The starting design is a 122-residue nanobody, modelled against a MoaF-related domain-containing protein from Nocardia. All structures and binding effects here are computed, and none has been measured.

Target: MKRISTLVTATAVVALNLAGCSSATAGPETTPYGGHFIAKIDNGVVFDLRFTPDGKQLTYRYLAGGHGEETVDPVIAKVGGQTYLITWFEPKTGFTVSHVENYTDHKVDLTWSYTRPDGTHALDLHTATIETAE

Starting nanobody: QVQLQESGGGLVQAGGSLRLSCAASGTTISDRAVGWYRQAPGKERELVASIFFDVIKNYADSVKGRFTISRDNAKNTVYLQMNSLKPEDTAVYYCAVSEKPYSMSASDFGYWGQGTQVTVSS

Here is the predicted structure of the unmutated complex.
Amino acid sequence: MKRISTLVTATAVVALNLAGCSSATAGPETTPYGGHFIAKIDNGVVFDLRFTPDGKQLTYRYLAGGHGEETVDPVIAKVGGQTYLITWFEPKTGFTVSHVENYTDHKVDLTWSYTRPDGTHALDLHTATIETAE
Amino acid sequence: QVQLQESGGGLVQAGGSLRLSCAASGTTISDRAVGWYRQAPGKERELVASIFFDVIKNYADSVKGRFTISRDNAKNTVYLQMNSLKPEDTAVYYCAVSEKPYSMSASDFGYWGQGTQVTVSS
Repeated sequence: MKRISTLVTATAVVALNLAGCSSATAGPETTPYGGHFIAKIDNGVVFDLRFTPDGKQLTYRYLAGGHGEETVDPVIAKVGGQTYLITWFEPKTGFTVSHVENYTDHKVDLTWSYTRPDGTHALDLHTATIETAE
Repeated sequence: QVQLQESGGGLVQAGGSLRLSCAASGTTISDRAVGWYRQAPGKERELVASIFFDVIKNYADSVKGRFTISRDNAKNTVYLQMNSLKPEDTAVYYCAVSEKPYSMSASDFGYWGQGTQVTVSS
């Protein structure tokens, strides 16, 4: 004789009776995938950043504080909420760049890793603002 | 033909200030690294400041906080502001520009000026 125990889990339904019901958040989640952003660095550099929809390519273009543009192959990881770690190598300049792009707070924490003209290595820490360019 | 012309050197008392200029012709400096080197008698030439683009600036430890490198891309000119000068800053100062756009390698500094003398008296 096999005892069949049917466990009925009673789910307590708590009805939240809120006066003035919360409206649904209208804004879509901001992600880097297919994104177009303006980043303003604390040193006066301004970038136009364009990601392909699959996130396999990023084109950065200097709007201020530098010159030209380059398409690079970033690695992208979601690290929480609307916050992404994005790292790439720049073949033209020899920089390795890492961004922590927080689209909720419109903030980037970033590093530049490069070799100085005297052959010593540099790790520069910066902050930036970031906005969707549309 | 690339030419670099330094100016602004001279004699100054310790604690004083000078501003060096390096005017470039025959190349555009906006996408190139530019360095200020100095050489005292009997010493090796040393890099004291460099600028890549407008904002990537590096300094030798001996001049940090006293020297500021900058540039004006419209004038194709780089500046070295030298404050709180010391007798040990006495040297010939040279401007150098990279032969390669986007390179910061010291081995690519192939364009050089003739130098300007800075003498700091005690």

Numbering runs sequentially along each chain, without an antibody scheme. In CDR2, the nanobody's F52 and I56 meet the target's strand residue F95, with I56 also touching W112 and Y114, while F53 lies against Y62, G66 and H67. The framework's L47 and CDR3's M104, A106 and F109 gather around the target's loop residue P117. Each design is made from the reference, meaning the best so far, and compared with it.

What does D54S do in CDR2? Computed binding is about unchanged, so the reference stays. Aspartate and serine both just graze the target's G65, which suggests that the charge contributes little here.

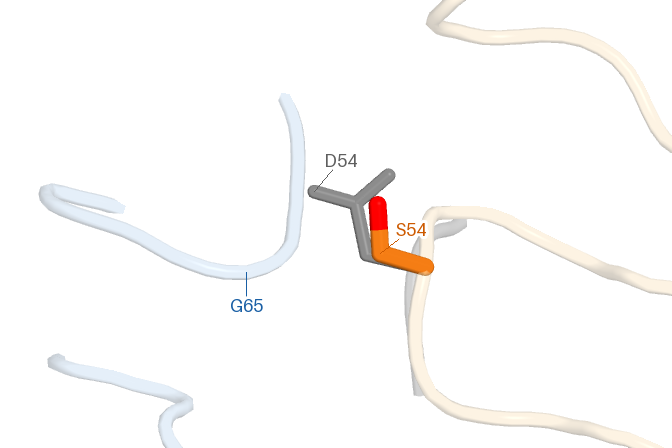
D54S beside the target's G65, with the old side chain gray, the new one orange and target residues blue. Here and below, any dashes link polar atoms that lie close in one sampled model; the discussion ignores those that don't recur across predictions.

How does F52L+F53L+Y102I fare? It scores far below the reference and is dropped. Originally, F52 rests on the target's T93 and F95, F53 on Y62, G66 and H67, and CDR3's Y102 on K92. Replacing these rings with smaller aliphatic groups may remove too much packing, but the variant has no reliable placement to examine.

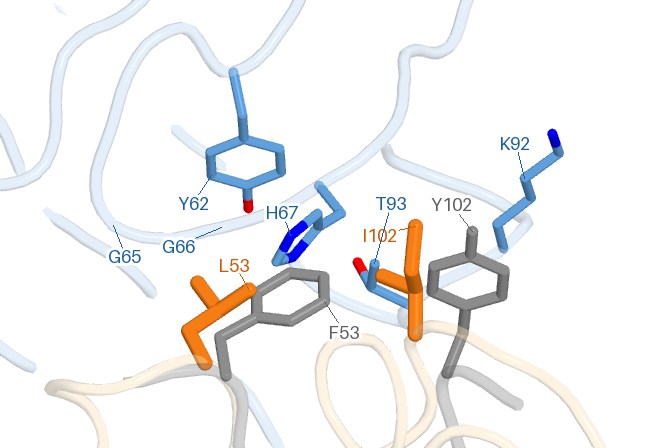
F53L and Y102I near the target's Y62, G66, H67, K92 and T93.

What about F53H+N58H, both in CDR2? The pair is predicted to improve binding and becomes the reference. H53 still lies against the target's Y62 and G66, and adds hydrogen bonds to Y62 and the backbone of H67. H58 keeps the asparagine's hydrogen bond to the target's R116 and trades Y114 for D118. Histidine can both pack and hydrogen-bond, which may suit these polar surroundings, though either mutation could account for the gain.

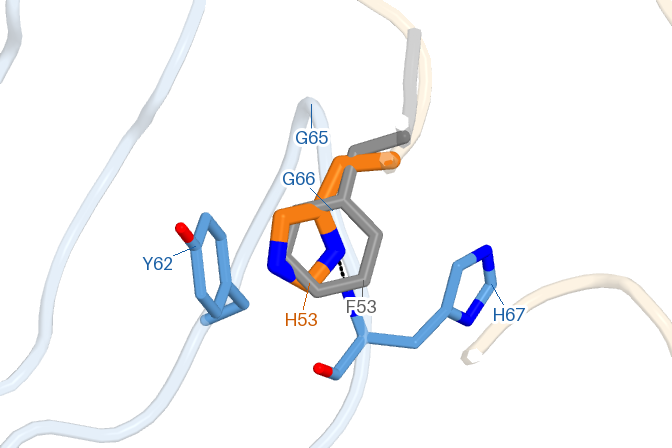
F53H with the target's Y62, G65, G66 and H67.

What happens with F109D in CDR3? Computed binding goes down sharply, and the phenylalanine stays. Its ring sits against the target's P117, whereas aspartate finds no lasting contact, and the nanobody's H58 also loses its hydrogen bond to the target's D118. Proline packs well against aromatic faces, and a short, charged group is probably a poor substitute.

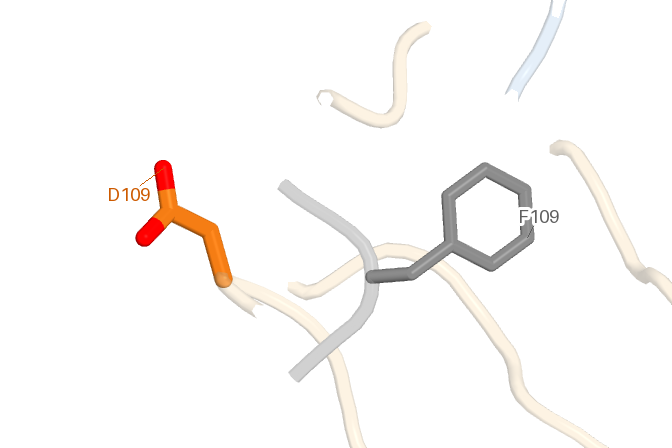
F109D, with the old binder laid onto the new pose and no target residue close enough to draw.

Where does S30D+D54E+Y102Q land? It comes out ahead in the prediction, and all three mutations carry forward. In CDR1, D30 touches the target's H67 as serine did. E54 keeps the backbone hydrogen bond to the target's G65 and adds a hydrogen bond to H67, plausibly through its longer reach. Q102 rests on the target's T93, where tyrosine lay on G68 and K92. Acidic groups may suit the histidine's neighborhood, but the individual contributions cannot be separated.

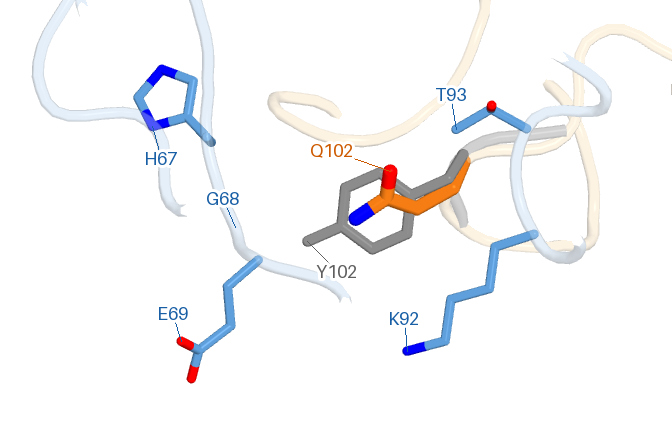
Y102Q among the target's H67, G68, E69, K92 and T93.

And T28I, in CDR1? It scores about level with the reference and is not kept. Neither threonine nor isoleucine stays in touch with the target, so the extra hydrophobic surface seems to have nothing to work with.

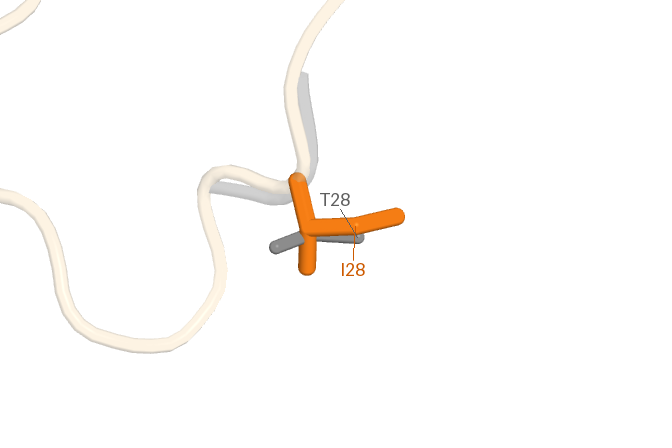
T28I, with no target residue close enough to draw.

How does CDR2 respond to S50D+V55I+I56L? The design falls far behind in the prediction and is set aside. The mutated positions keep their target partners: P117 for 50, V45 for 55, and F95, W112 and Y114 for 56. Elsewhere, the nanobody's F52 loses the target's F95, and Q102 loses T93. Altered branching could disturb the fit, or a charge beside proline could be costly, but the contacts do not settle it.

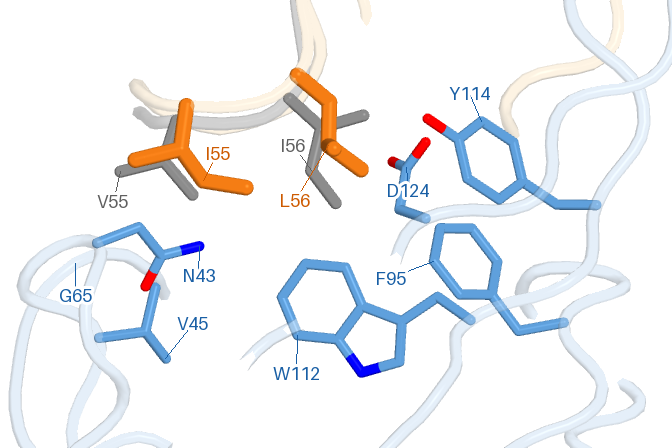
I56L and V55I near the target's N43, V45, F95, W112 and Y114.

What comes of D31P+S50Y? It is predicted to impair binding severely and is discarded. Position 31 in CDR1 only brushes the target's H67 either way, while Y50 extends serine's contact with P117 to R116. However, the nanobody's I56 loses the target's Y114, and hydrogen bonds from its H58 to D118 and from framework N73 to H67 disappear. Tyrosine may crowd the interface, or proline may reshape CDR1.

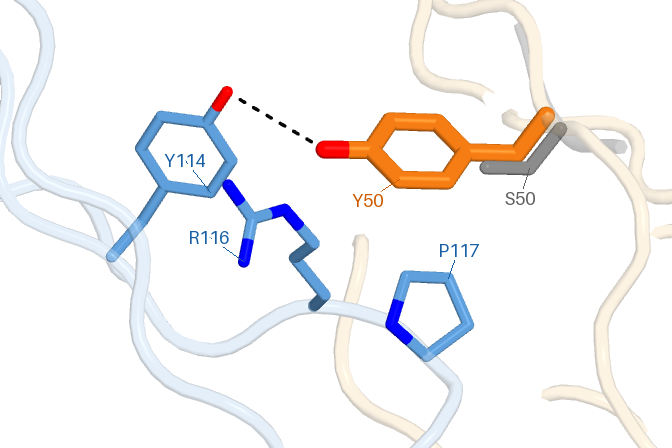
S50Y beside the target's Y114, R116 and P117.

What is the effect of S103L in CDR3? Computed binding goes down, so serine stays. Serine skims the target's K92, and leucine makes only glancing contact with K92 and T93, while the nanobody's Q102 loses T93. The larger side chain may unsettle its neighbor without gaining useful packing.

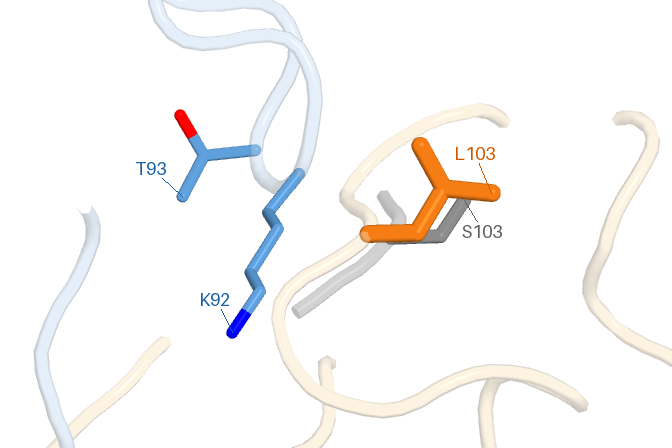
S103L with the target's K92 and T93.

How about A106I, further along CDR3? It scores below the reference and is left out. Alanine and isoleucine both sit at the fringe of the target's P117, so the contacts offer no explanation for the drop.

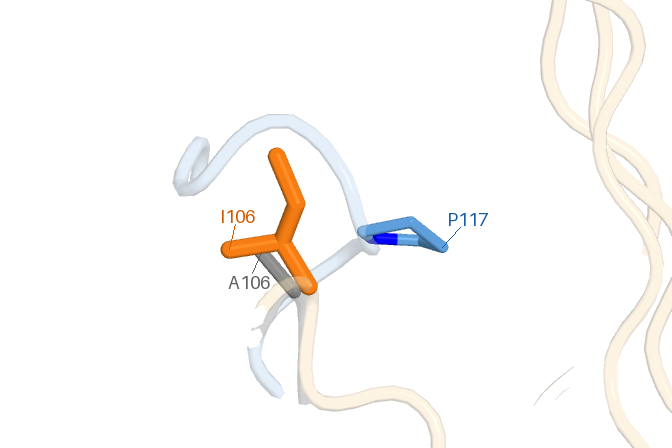
A106I beside the target's P117.

How does I56T+H58Y+Q102R compare? Computed binding goes down steeply, and the reference stands. The variant cannot be placed with confidence, leaving only the old contacts as a guide. Threonine offers less hydrophobic surface than I56 to the target's F95, W112 and Y114. Tyrosine may not reproduce H58's hydrogen bonds to the target's R116 and D118, and arginine at 102 could put a positive charge near its K92.

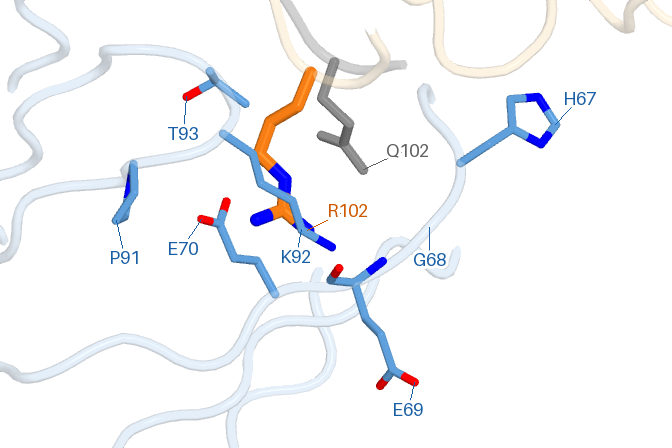
Q102R, with the variant laid onto the earlier design's pose, near the target's G68, E69, K92 and T93.

What does H53N+V55Y+F109Y bring? It comes out far behind in the prediction and is not adopted. N53 retains the hydrogen bond to the target's Y62, but loses histidine's packing there and its hold on H67. Y55 spreads from the target's V45 onto N43, G44 and G65, and Y109 still meets P117. The nanobody's F52 also slips off the target's F95, so the wider footprint at 55 may come at the expense of packing elsewhere.

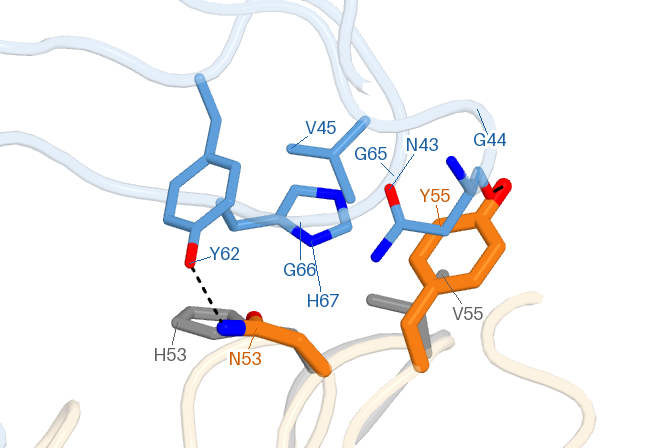
H53N and V55Y near the target's N43, V45, Y62, G66 and H67.

Where does D31E+S50L+F52N stand? It scores far below the reference and is dropped. D31 has only a faint contact with the target's H67, while S50 sits against P117 and F52 against T93 and F95. Trading that ring for a polar amide is a plausible cause, as is added bulk at 50, but the modelled arrangement is too uncertain to tell.

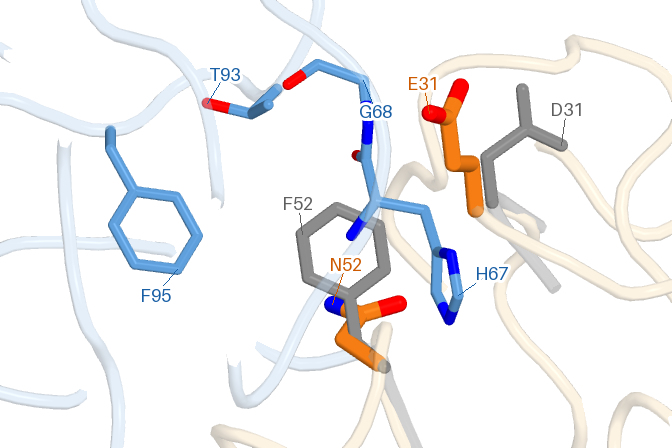
F52N and D31E, with the variant laid onto the earlier design's pose, near the target's H67, G68, T93 and F95.

What follows from H53I+I56R+S103G? The combination is predicted to impair binding greatly, and the reference is unchanged. No dependable model of the complex emerges. Isoleucine cannot make H53's side-chain hydrogen bonds, arginine brings a charge to the position facing the target's F95, W112 and Y114, and glycine may loosen CDR3 near the target's K92.

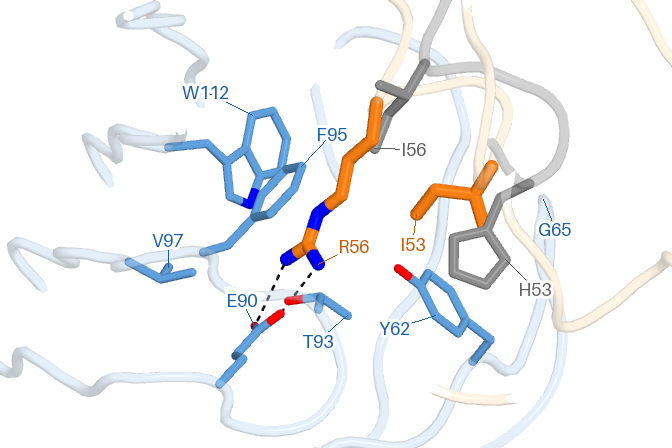
I56R and H53I near the target's Y62, G65, F95 and W112.

What does H53I do alone? It scores above the reference and replaces it. Isoleucine packs against the target's Y62 and G66, giving up the hydrogen bonds to Y62 and H67. Nearby, the nanobody's V55 shifts from the target's V45 to W112, and E54 leaves G65. A snug nonpolar fit may be worth more here than those bonds. The result also suggests that the previous design's drop involved I56R, S103G or both.

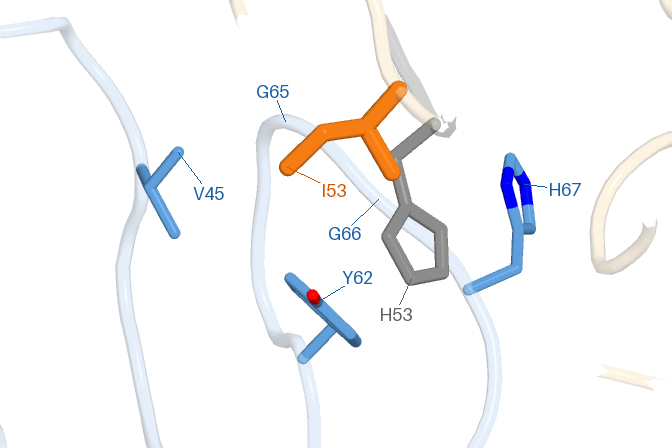
H53I with the target's V45, Y62, G65, G66 and H67.

The best design overall carries S30D+F53I+D54E+N58H+Y102Q. It comes out far ahead of the start in the prediction, with a confidently modelled interface.

Final nanobody: QVQLQESGGGLVQAGGSLRLSCAASGTTIDDRAVGWYRQAPGKERELVASIFIEVIKHYADSVKGRFTISRDNAKNTVYLQMNSLKPEDTAVYYCAVSEKPQSMSASDFGYWGQGTQVTVSS

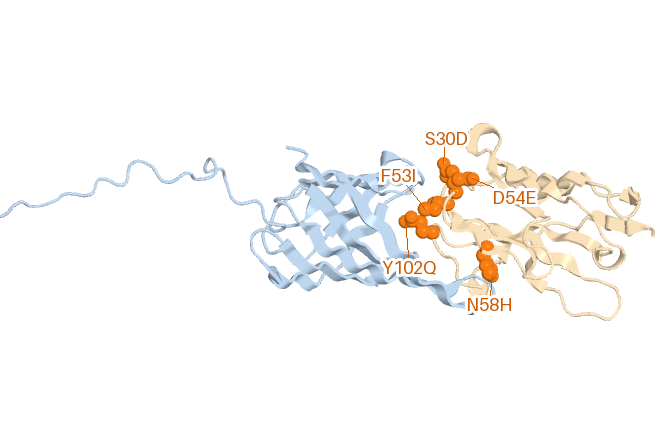
The final complex, with the target pale blue, the binder pale orange and side chains that differ from the start as orange spheres.

So what does this target want? The predictions favor hydrophobic cover for its F95, W112 and Y114, supplied by the nanobody's F52, V55, I56 and M104. They favor an aromatic ring at 109 against the target's P117, accompanied by L47 and a small S50, and isoleucine at 53 against Y62 and G66. The preferred polar residues are H58, which hydrogen-bonds to the target's D118, Q102 beside K92 and T93, and acidic D30 and E54 near the loop bearing H67, although these gains all came in combinations.

The predictions argue against aspartate at 109 and bulky hydrophobic groups at 103 or 106. Every design that altered 50, 52, 55 or 56 also falls far behind, always with other mutations present, so the cautious choice is to preserve those side chains.